Reading the interface of a minibinder against a GNAT acetyltransferase

The starting design is a minibinder of 73 residues, modelled against a GNAT family N-acetyltransferase from Bacillaceae. It sits with its first strand paired to a strand of the target and its second helix lying close by.

The target sequence is MKHLDWELNDFVFVKIAENSQELENAYMIRRKVFVQEQNVPLEEEIDEYEKESTHFVLYDEQHQPIGAGRFRVIDNIGKVQRICVLSSGRKNGAGAMIMNAIEEYAIQQEVPQLKLDSQVHAIPFYSKLGYEIVSDEFMDAGIPHKTMKKTIL

The starting binder sequence is MQVYAFRASERDIRRLYERLSKVSEAFGFEMKRSGNRLLVVFPEEEAGRRNSRRFEEIVEEFYREVEAEAANR

Modelled complex:
């Protein structure tokens, strides 16, 4: 049986943002998803950690940015943040592609564990990727979250 | 270090893998292929800086070939 992806999905990819335009692509996606769609205040969406972070961008088959993610290392733990995909690009597996790229980057950097604060509705997505809940529920930007972790080395 | 993660049909991933294998040593990247996904890693930052543009050009050319084939179906 031919894979359904071959007939329904064109070529998509994730890469690390290497220049100011690619970084702006990540910010544009984050603004659309977090600020515009989820009503996160802009001043809370962009923070002081942007320059120390590694930014990932997902591109669709037309080479348009449709997703983003952010990664940084704190005390030998990889913090995964700002994972988002445009509503128009929320196809099967789009978020997982971003997460897979981040995890491989973390492995190559010899980071043994990843940590993220998941919106409660997204917990099933991260659980499927092997993350486990490690906190009680808390509010962030008006949205309920739980902290999740995954050991990767 | 630069990382690229691709998703396409299993056939197209196999074809991209074969295309890229011809330059992997010269460009300094490694690959992992699994079904409909291909992961490419430039483990050394210098190799990635030097070769990622040429790498991306090869991928873009491959994508255009795949798109042209789909348009003929």
């Amino acid at each position: 049986m031919k894979h359904l992806d071959w007939e329904l999905n064109d070529f998509v990819f994730v890469k690390i943002a290497e220049n100011s335009q690619e970084l702006e692509n990540a910010y544009m996606i984050r603004r659309k998803v977090f600020v515009q769609e989820q009503n996160v205040p802009l001043e809370e969406e962009i923070d002081e950690y942007e320059k120390e972070s590694t930014h990932f961008v997902l591109y669709d088959e037309q080479h348009q940015p449709i997703g983003a993610g952010r990664f940084r290392v704190i005390d030998n733990i990889g913090k995964v943040q700002r994972i988002c995909v445009l509503s128009s690009g929320r196809k099967n597996g789009a978020g997982a592609m971003i997460m897979n790229a981040i995890e491989e980057y973390a492995i190559q950097q010899e980071v043994p564990q990843l940590k993220l604060d998941s919106q409660v509705h997204a917990i099933p997505f991260y659980s499927k990727l092997g993350y486990e809940i490690v906190s009680d529920e808390f509010m962030d930007a008006g949205i309920p979250h739980k902290t999740m972790k995954k050991t990767i080395l | 270090m630069q990382v690229y993660a691709f998703r396409a049909s299993e056939r197209d991933i196999r074809r991209l893998y074969e295309r890229l294998s011809k330059v992997s040593e010269a460009f300094g990247f490694e690959m992992k292929r699994s079904g409909n996904r291909l992961l490419v890693v430039f483990p050394e930052e210098e190799a990635g800086r030097r070769n990622s543009r040429r790498f991306e050009e090869i991928v873009e050319e491959f994508y255009r070939e795949v798109e042209a084939e789909a348009a003929n179906r």

Binder A5 and R7 form backbone hydrogen bonds with target V14 and V12. On one side of this pairing, binder M1 and V3 rest against the target helix bearing A101, Y105 and Q108. On the other, binder F6, A8, L16, V59, F62 and Y63 gather around target F11. All structures and binding outcomes here are computer predictions, and none has been measured.

What happens when the binder takes V to E at position 3, in its first strand, together with R to V at position 37, in its third? The candidate ranks far lower than the start and is dropped. Binder V3 lay against target A101 and Y105, while binder R37 only grazed target N100. The mutant cannot be placed reliably on the target. Burying a charge in a nonpolar patch is a plausible cause, but the two mutations are not tested apart.

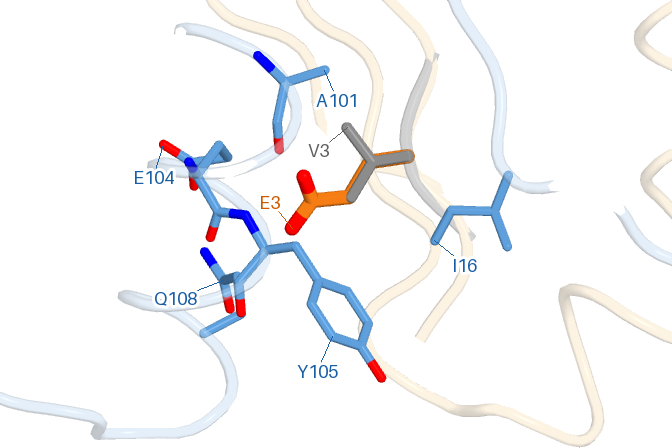
V to E at binder position 3, overlaid on the earlier pose near target A101 and Y105, with the old side chain gray, the new one orange and target residues blue. Dashes in these pictures mark polar contacts in a single prediction; the text goes by what most predictions agree on, which may be fewer bonds.

How does the start respond to two aromatic rings, M to Y at position 1 and V to Y at position 3? Predicted binding is far weaker, so the start remains the running best. Binder M1, at the tip of the chain, touched target Y105, Q108 and Q109, next to the patch under binder V3. No dependable pose emerges. The rings may crowd the target helix, though either mutation could be responsible.

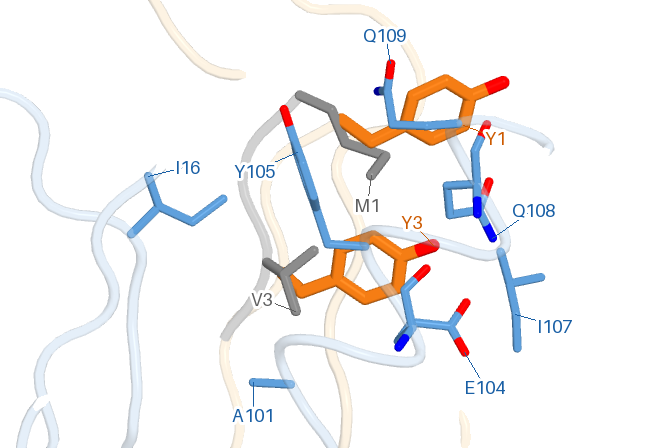
M to Y at binder position 1 and V to Y at position 3, overlaid on the earlier pose near target A101, Y105 and Q108.

What about V to L at position 3 alone? This candidate ranks higher and becomes the running best. Where valine met target A101 and Y105, leucine reaches target I16, E104 and Y105. One more carbon probably fills the space better while keeping it nonpolar. The gain comes even though binder Q2 stops leaning on target K15, and binder V41 on target Q108.

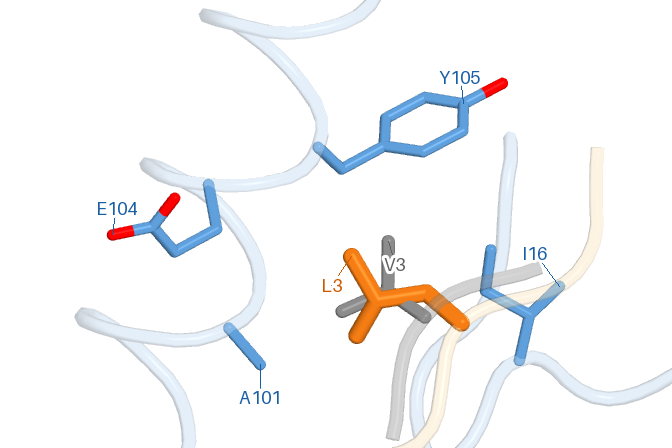
V to L at binder position 3, with target I16, A101, E104 and Y105.

In the second helix, what follows from F to N at position 62 and E to D at position 67? The pair is predicted to diminish binding and is set aside. Binder F62 pressed against target F11, which the smaller, polar asparagine hardly reaches. Position 67 goes from brushing target E61 to having no lasting contact, and the binder shifts on the target. Lost aromatic packing seems the likelier cause, although neither mutation is isolated.

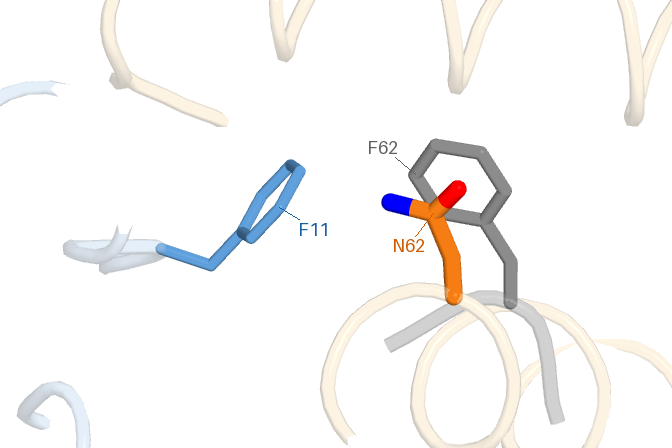
F to N at binder position 62, with target F11.

Does reversing a charge in that helix, E to R at position 60, make a difference? The ranking is about the same, and E60 stays. Both side chains lie against target H63, which suggests that this contact can use a long side chain of either charge.

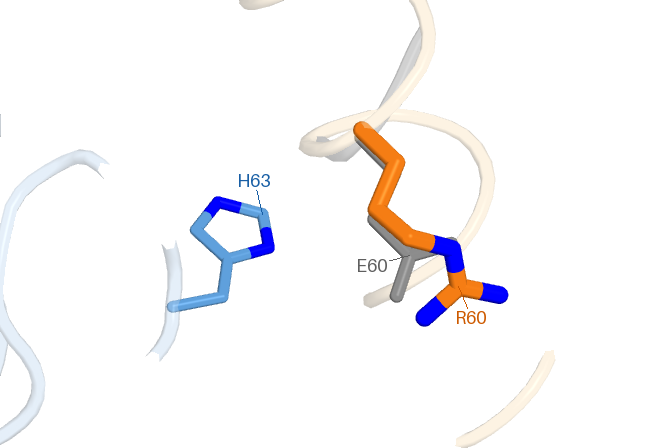
E to R at binder position 60, with target H63.

What does A to R at position 70, near the end of the same helix, do? It gives a better predicted binder and is carried forward. Alanine had no stable partner, whereas arginine extends to target W6. Its long chain and flat charged tip suit an aromatic ring, so the added reach may explain the gain.

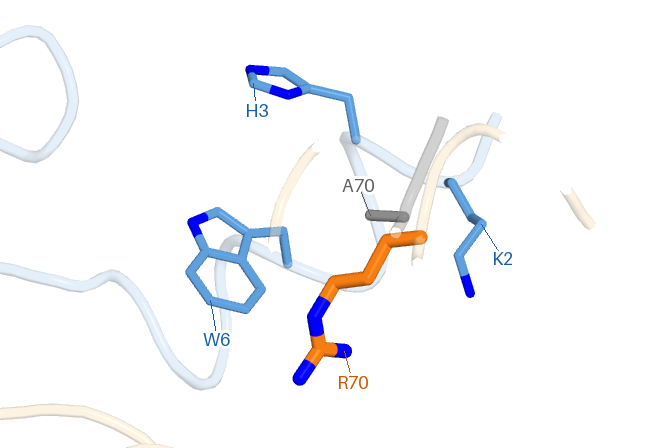
A to R at binder position 70, with target K2, H3 and W6.

How does a smaller side chain fare in this helix, with Y to V at position 63? Predicted binding is stronger, and V63 joins the running best. Tyrosine touched target F11 and E61 and made a hydrogen bond to the backbone of the latter. Valine keeps only the contact with target F11. The contacts alone do not explain the gain, though a compact nonpolar group may fit more easily beside that ring.

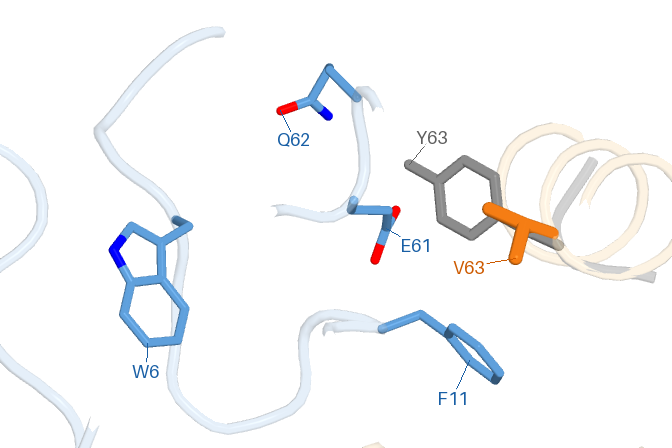
Y to V at binder position 63, with target W6, F11 and E61.

Suppose the second helix loses a charge, through E to V at position 56: what then? The candidate ranks lower, so glutamate is retained. Binder E56 formed a salt bridge with target K15 while sitting near the negative target E22. Valine holds on to nothing on the target. The bridge appears to be worth more than relief from the nearby repulsion.

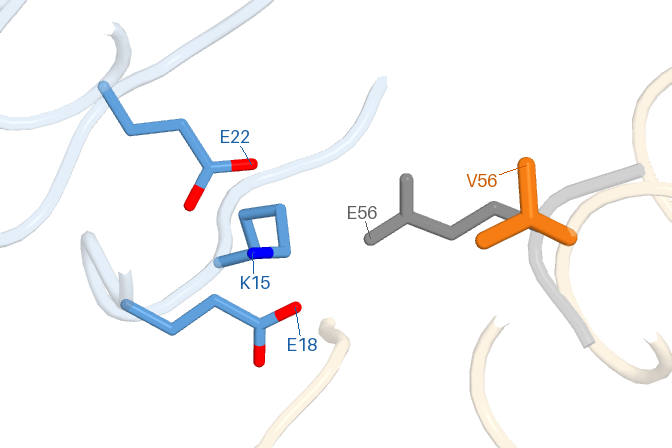
E to V at binder position 56, with target K15, E18 and E22.

Where do G to V at position 48 and E to L at position 67, both in the second helix, leave the design? Together they are predicted to boost binding, and both are kept. Position 48, previously without a partner, now just skims target E18. Binder E67 lay against target E61, negative against negative, and leucine preserves the contact without the repulsion. That relief is a reasonable explanation, but replacing a flexible glycine may also matter, and the credit cannot be divided.

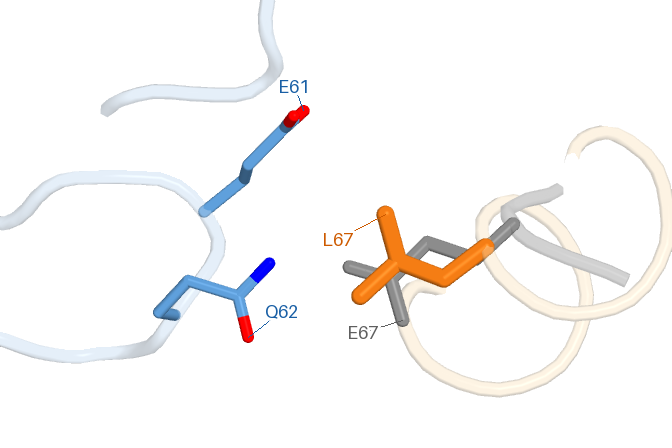
E to L at binder position 67, with target E61 and Q62.

What is the effect of A to G at position 8, in the loop after the first strand? Predicted binding is essentially unchanged, and alanine stays. Its methyl group rested on target F11, while glycine makes only glancing contact with target N9, D10 and F11. Binder V59 also loses touch with that ring. These contacts seem to contribute little.

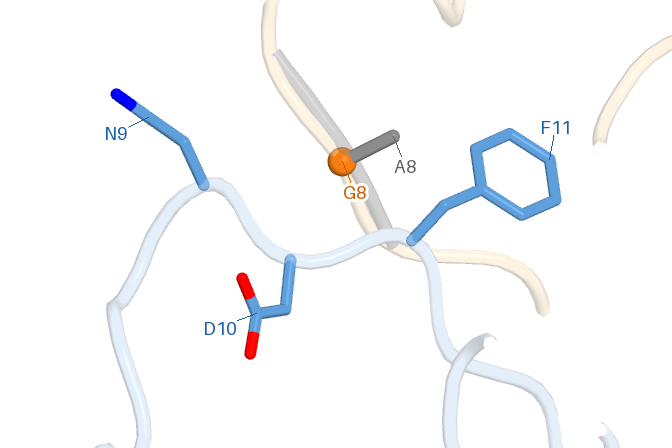
A to G at binder position 8, with target N9, D10 and F11.

How about M to I at position 1 combined with L to N at position 16, in the first helix? The result is a far poorer predicted binder, and neither mutation is kept. Binder M1 lay along target Y105 and Q108, and binder L16 helped enclose target F11. The mutant has no trustworthy placement from which to read contacts. Asparagine may disrupt the nonpolar cluster, or the branched isoleucine may fit the target helix badly, or both.

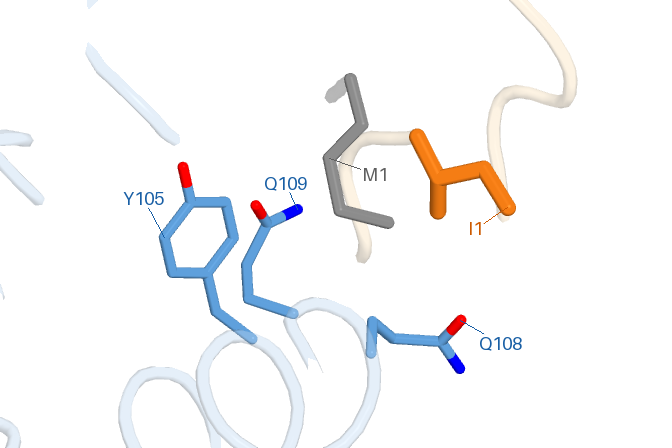
M to I at binder position 1, overlaid on the earlier pose near target Y105, Q108 and Q109.

And M to W at position 1, with nothing else changed? It ranks lower than the running best, which keeps its methionine. Tryptophan retains the contacts with target Y105 and Q108 and adds one with target I16, so lost contacts do not account for the drop. Perhaps flexible methionine settles against the helix more comfortably than a large, rigid ring.

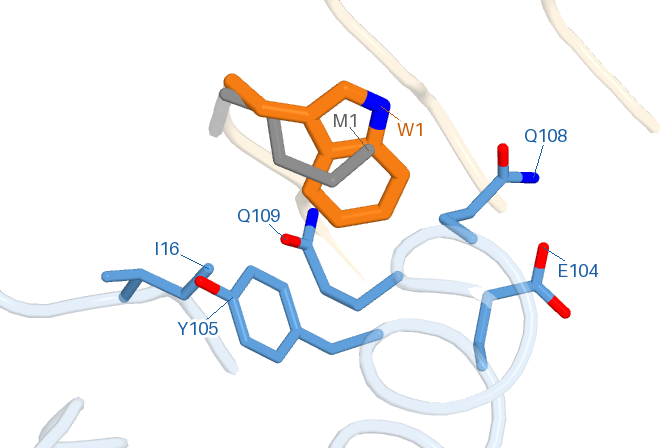
M to W at binder position 1, with target I16, Y105 and Q108.

Back in the second helix, what comes of E to I at position 56? Predicted binding is weaker, and the mutation is discarded. Like valine, isoleucine gives up the salt bridge to target K15 and finds no replacement. A new hydrogen bond from binder E60 to target H63 apparently does not compensate. Both results suggest that the bridge is useful despite the nearby target E18 and E22.

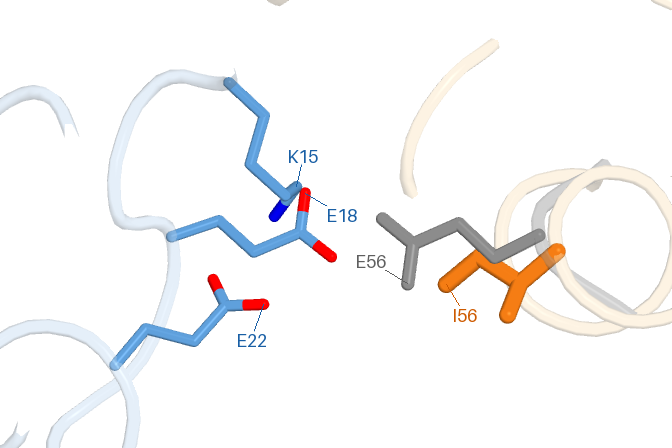
E to I at binder position 56, with target K15, E18 and E22.

Does adding a hydroxyl to the loop, through A to T at position 8, change the ranking? The candidate comes out roughly level, leaving the running best as it is. Threonine keeps the contact with target F11 and adds a hydrogen bond to the backbone of target N9. Such a bond may merely replace one to water, which would fit the position's indifference to glycine as well.

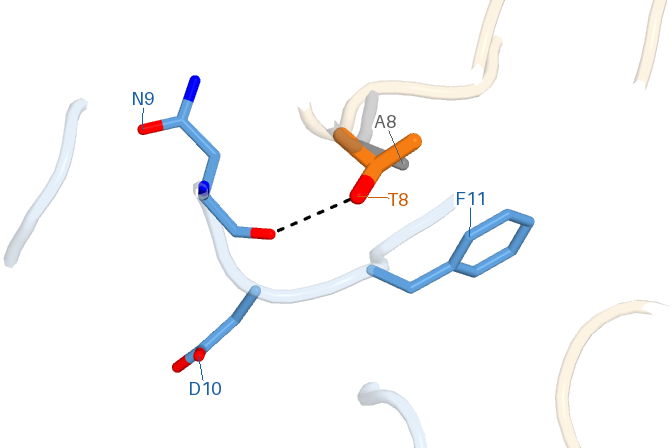
A to T at binder position 8, with target N9, D10 and F11.

What if S to L at position 9, in that loop, accompanies V to I at position 63? Predicted binding hardly moves, and neither is adopted. Leucine makes less contact with target N9 than serine did, while isoleucine sits on target F11 as valine did. Around that ring, binder D12 gains contact and binder V59 loses it. Both mutations appear tolerated, though opposing effects could be cancelling.

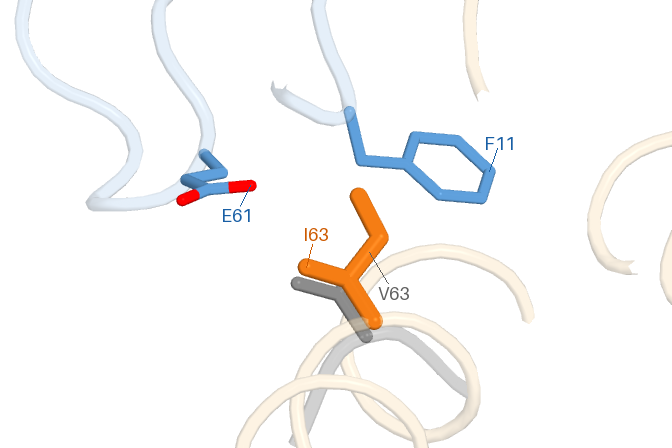
V to I at binder position 63, with target F11 and E61.

In the first strand, how does L to A at position 3 compare? It ranks far lower, and leucine stays. In the running best, binder L3 covers target A101 and Y105. Alanine loses both and only grazes target V14, K15 and I16. Because alanine, valine and leucine rank in order of size, the likely reason is that this patch needs filling.

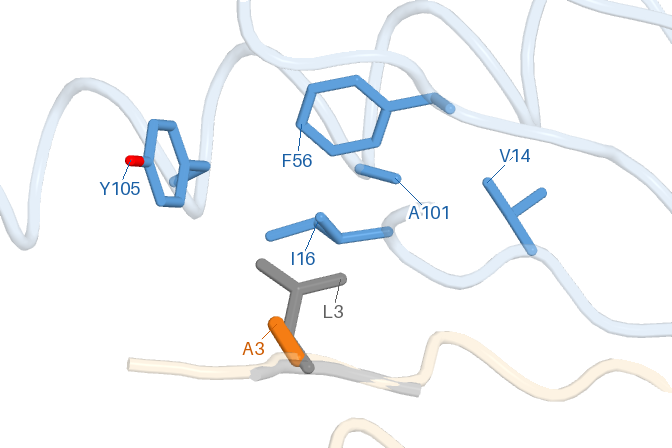
L to A at binder position 3, with target V14, I16, A101 and Y105.

The best design overall ranks far higher than the start, and its interface is predicted with confidence. It carries V to L at position 3, G to V at position 48, Y to V at position 63, E to L at position 67 and A to R at position 70.

Its sequence is MQLYAFRASERDIRRLYERLSKVSEAFGFEMKRSGNRLLVVFPEEEAVRRNSRRFEEIVEEFVREVLAERANR

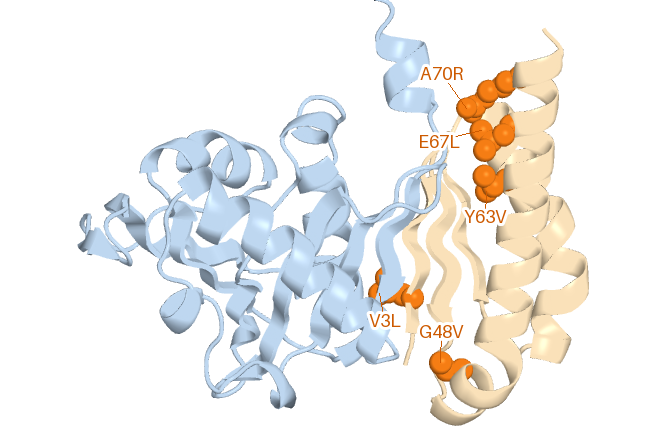
The whole final complex, with the target pale blue, the binder pale orange and side chains that differ from the start as orange spheres.

For this target, the predictions favor a binder strand paired with target V12 and V14, carrying a medium-sized nonpolar side chain at position 3 against target A101 and Y105. Leucine is the best of those tried. Alanine is one to avoid, and glutamate and tyrosine are suspect, though tested only alongside other mutations. At binder position 1, no replacement tried matches methionine.

They also favor a nonpolar cluster around target F11, with binder F6, L16 and F62 in place and valine or perhaps isoleucine at position 63. Candidates that put asparagine in this cluster rank lower. Along the second helix, they prefer glutamate at position 56 for target K15, probably an uncharged residue at 67 beside target E61, and arginine at 70, which first meets target W6 and in the final design forms a salt bridge with target E61. Binder positions 8 and 60 appear to leave room for choice.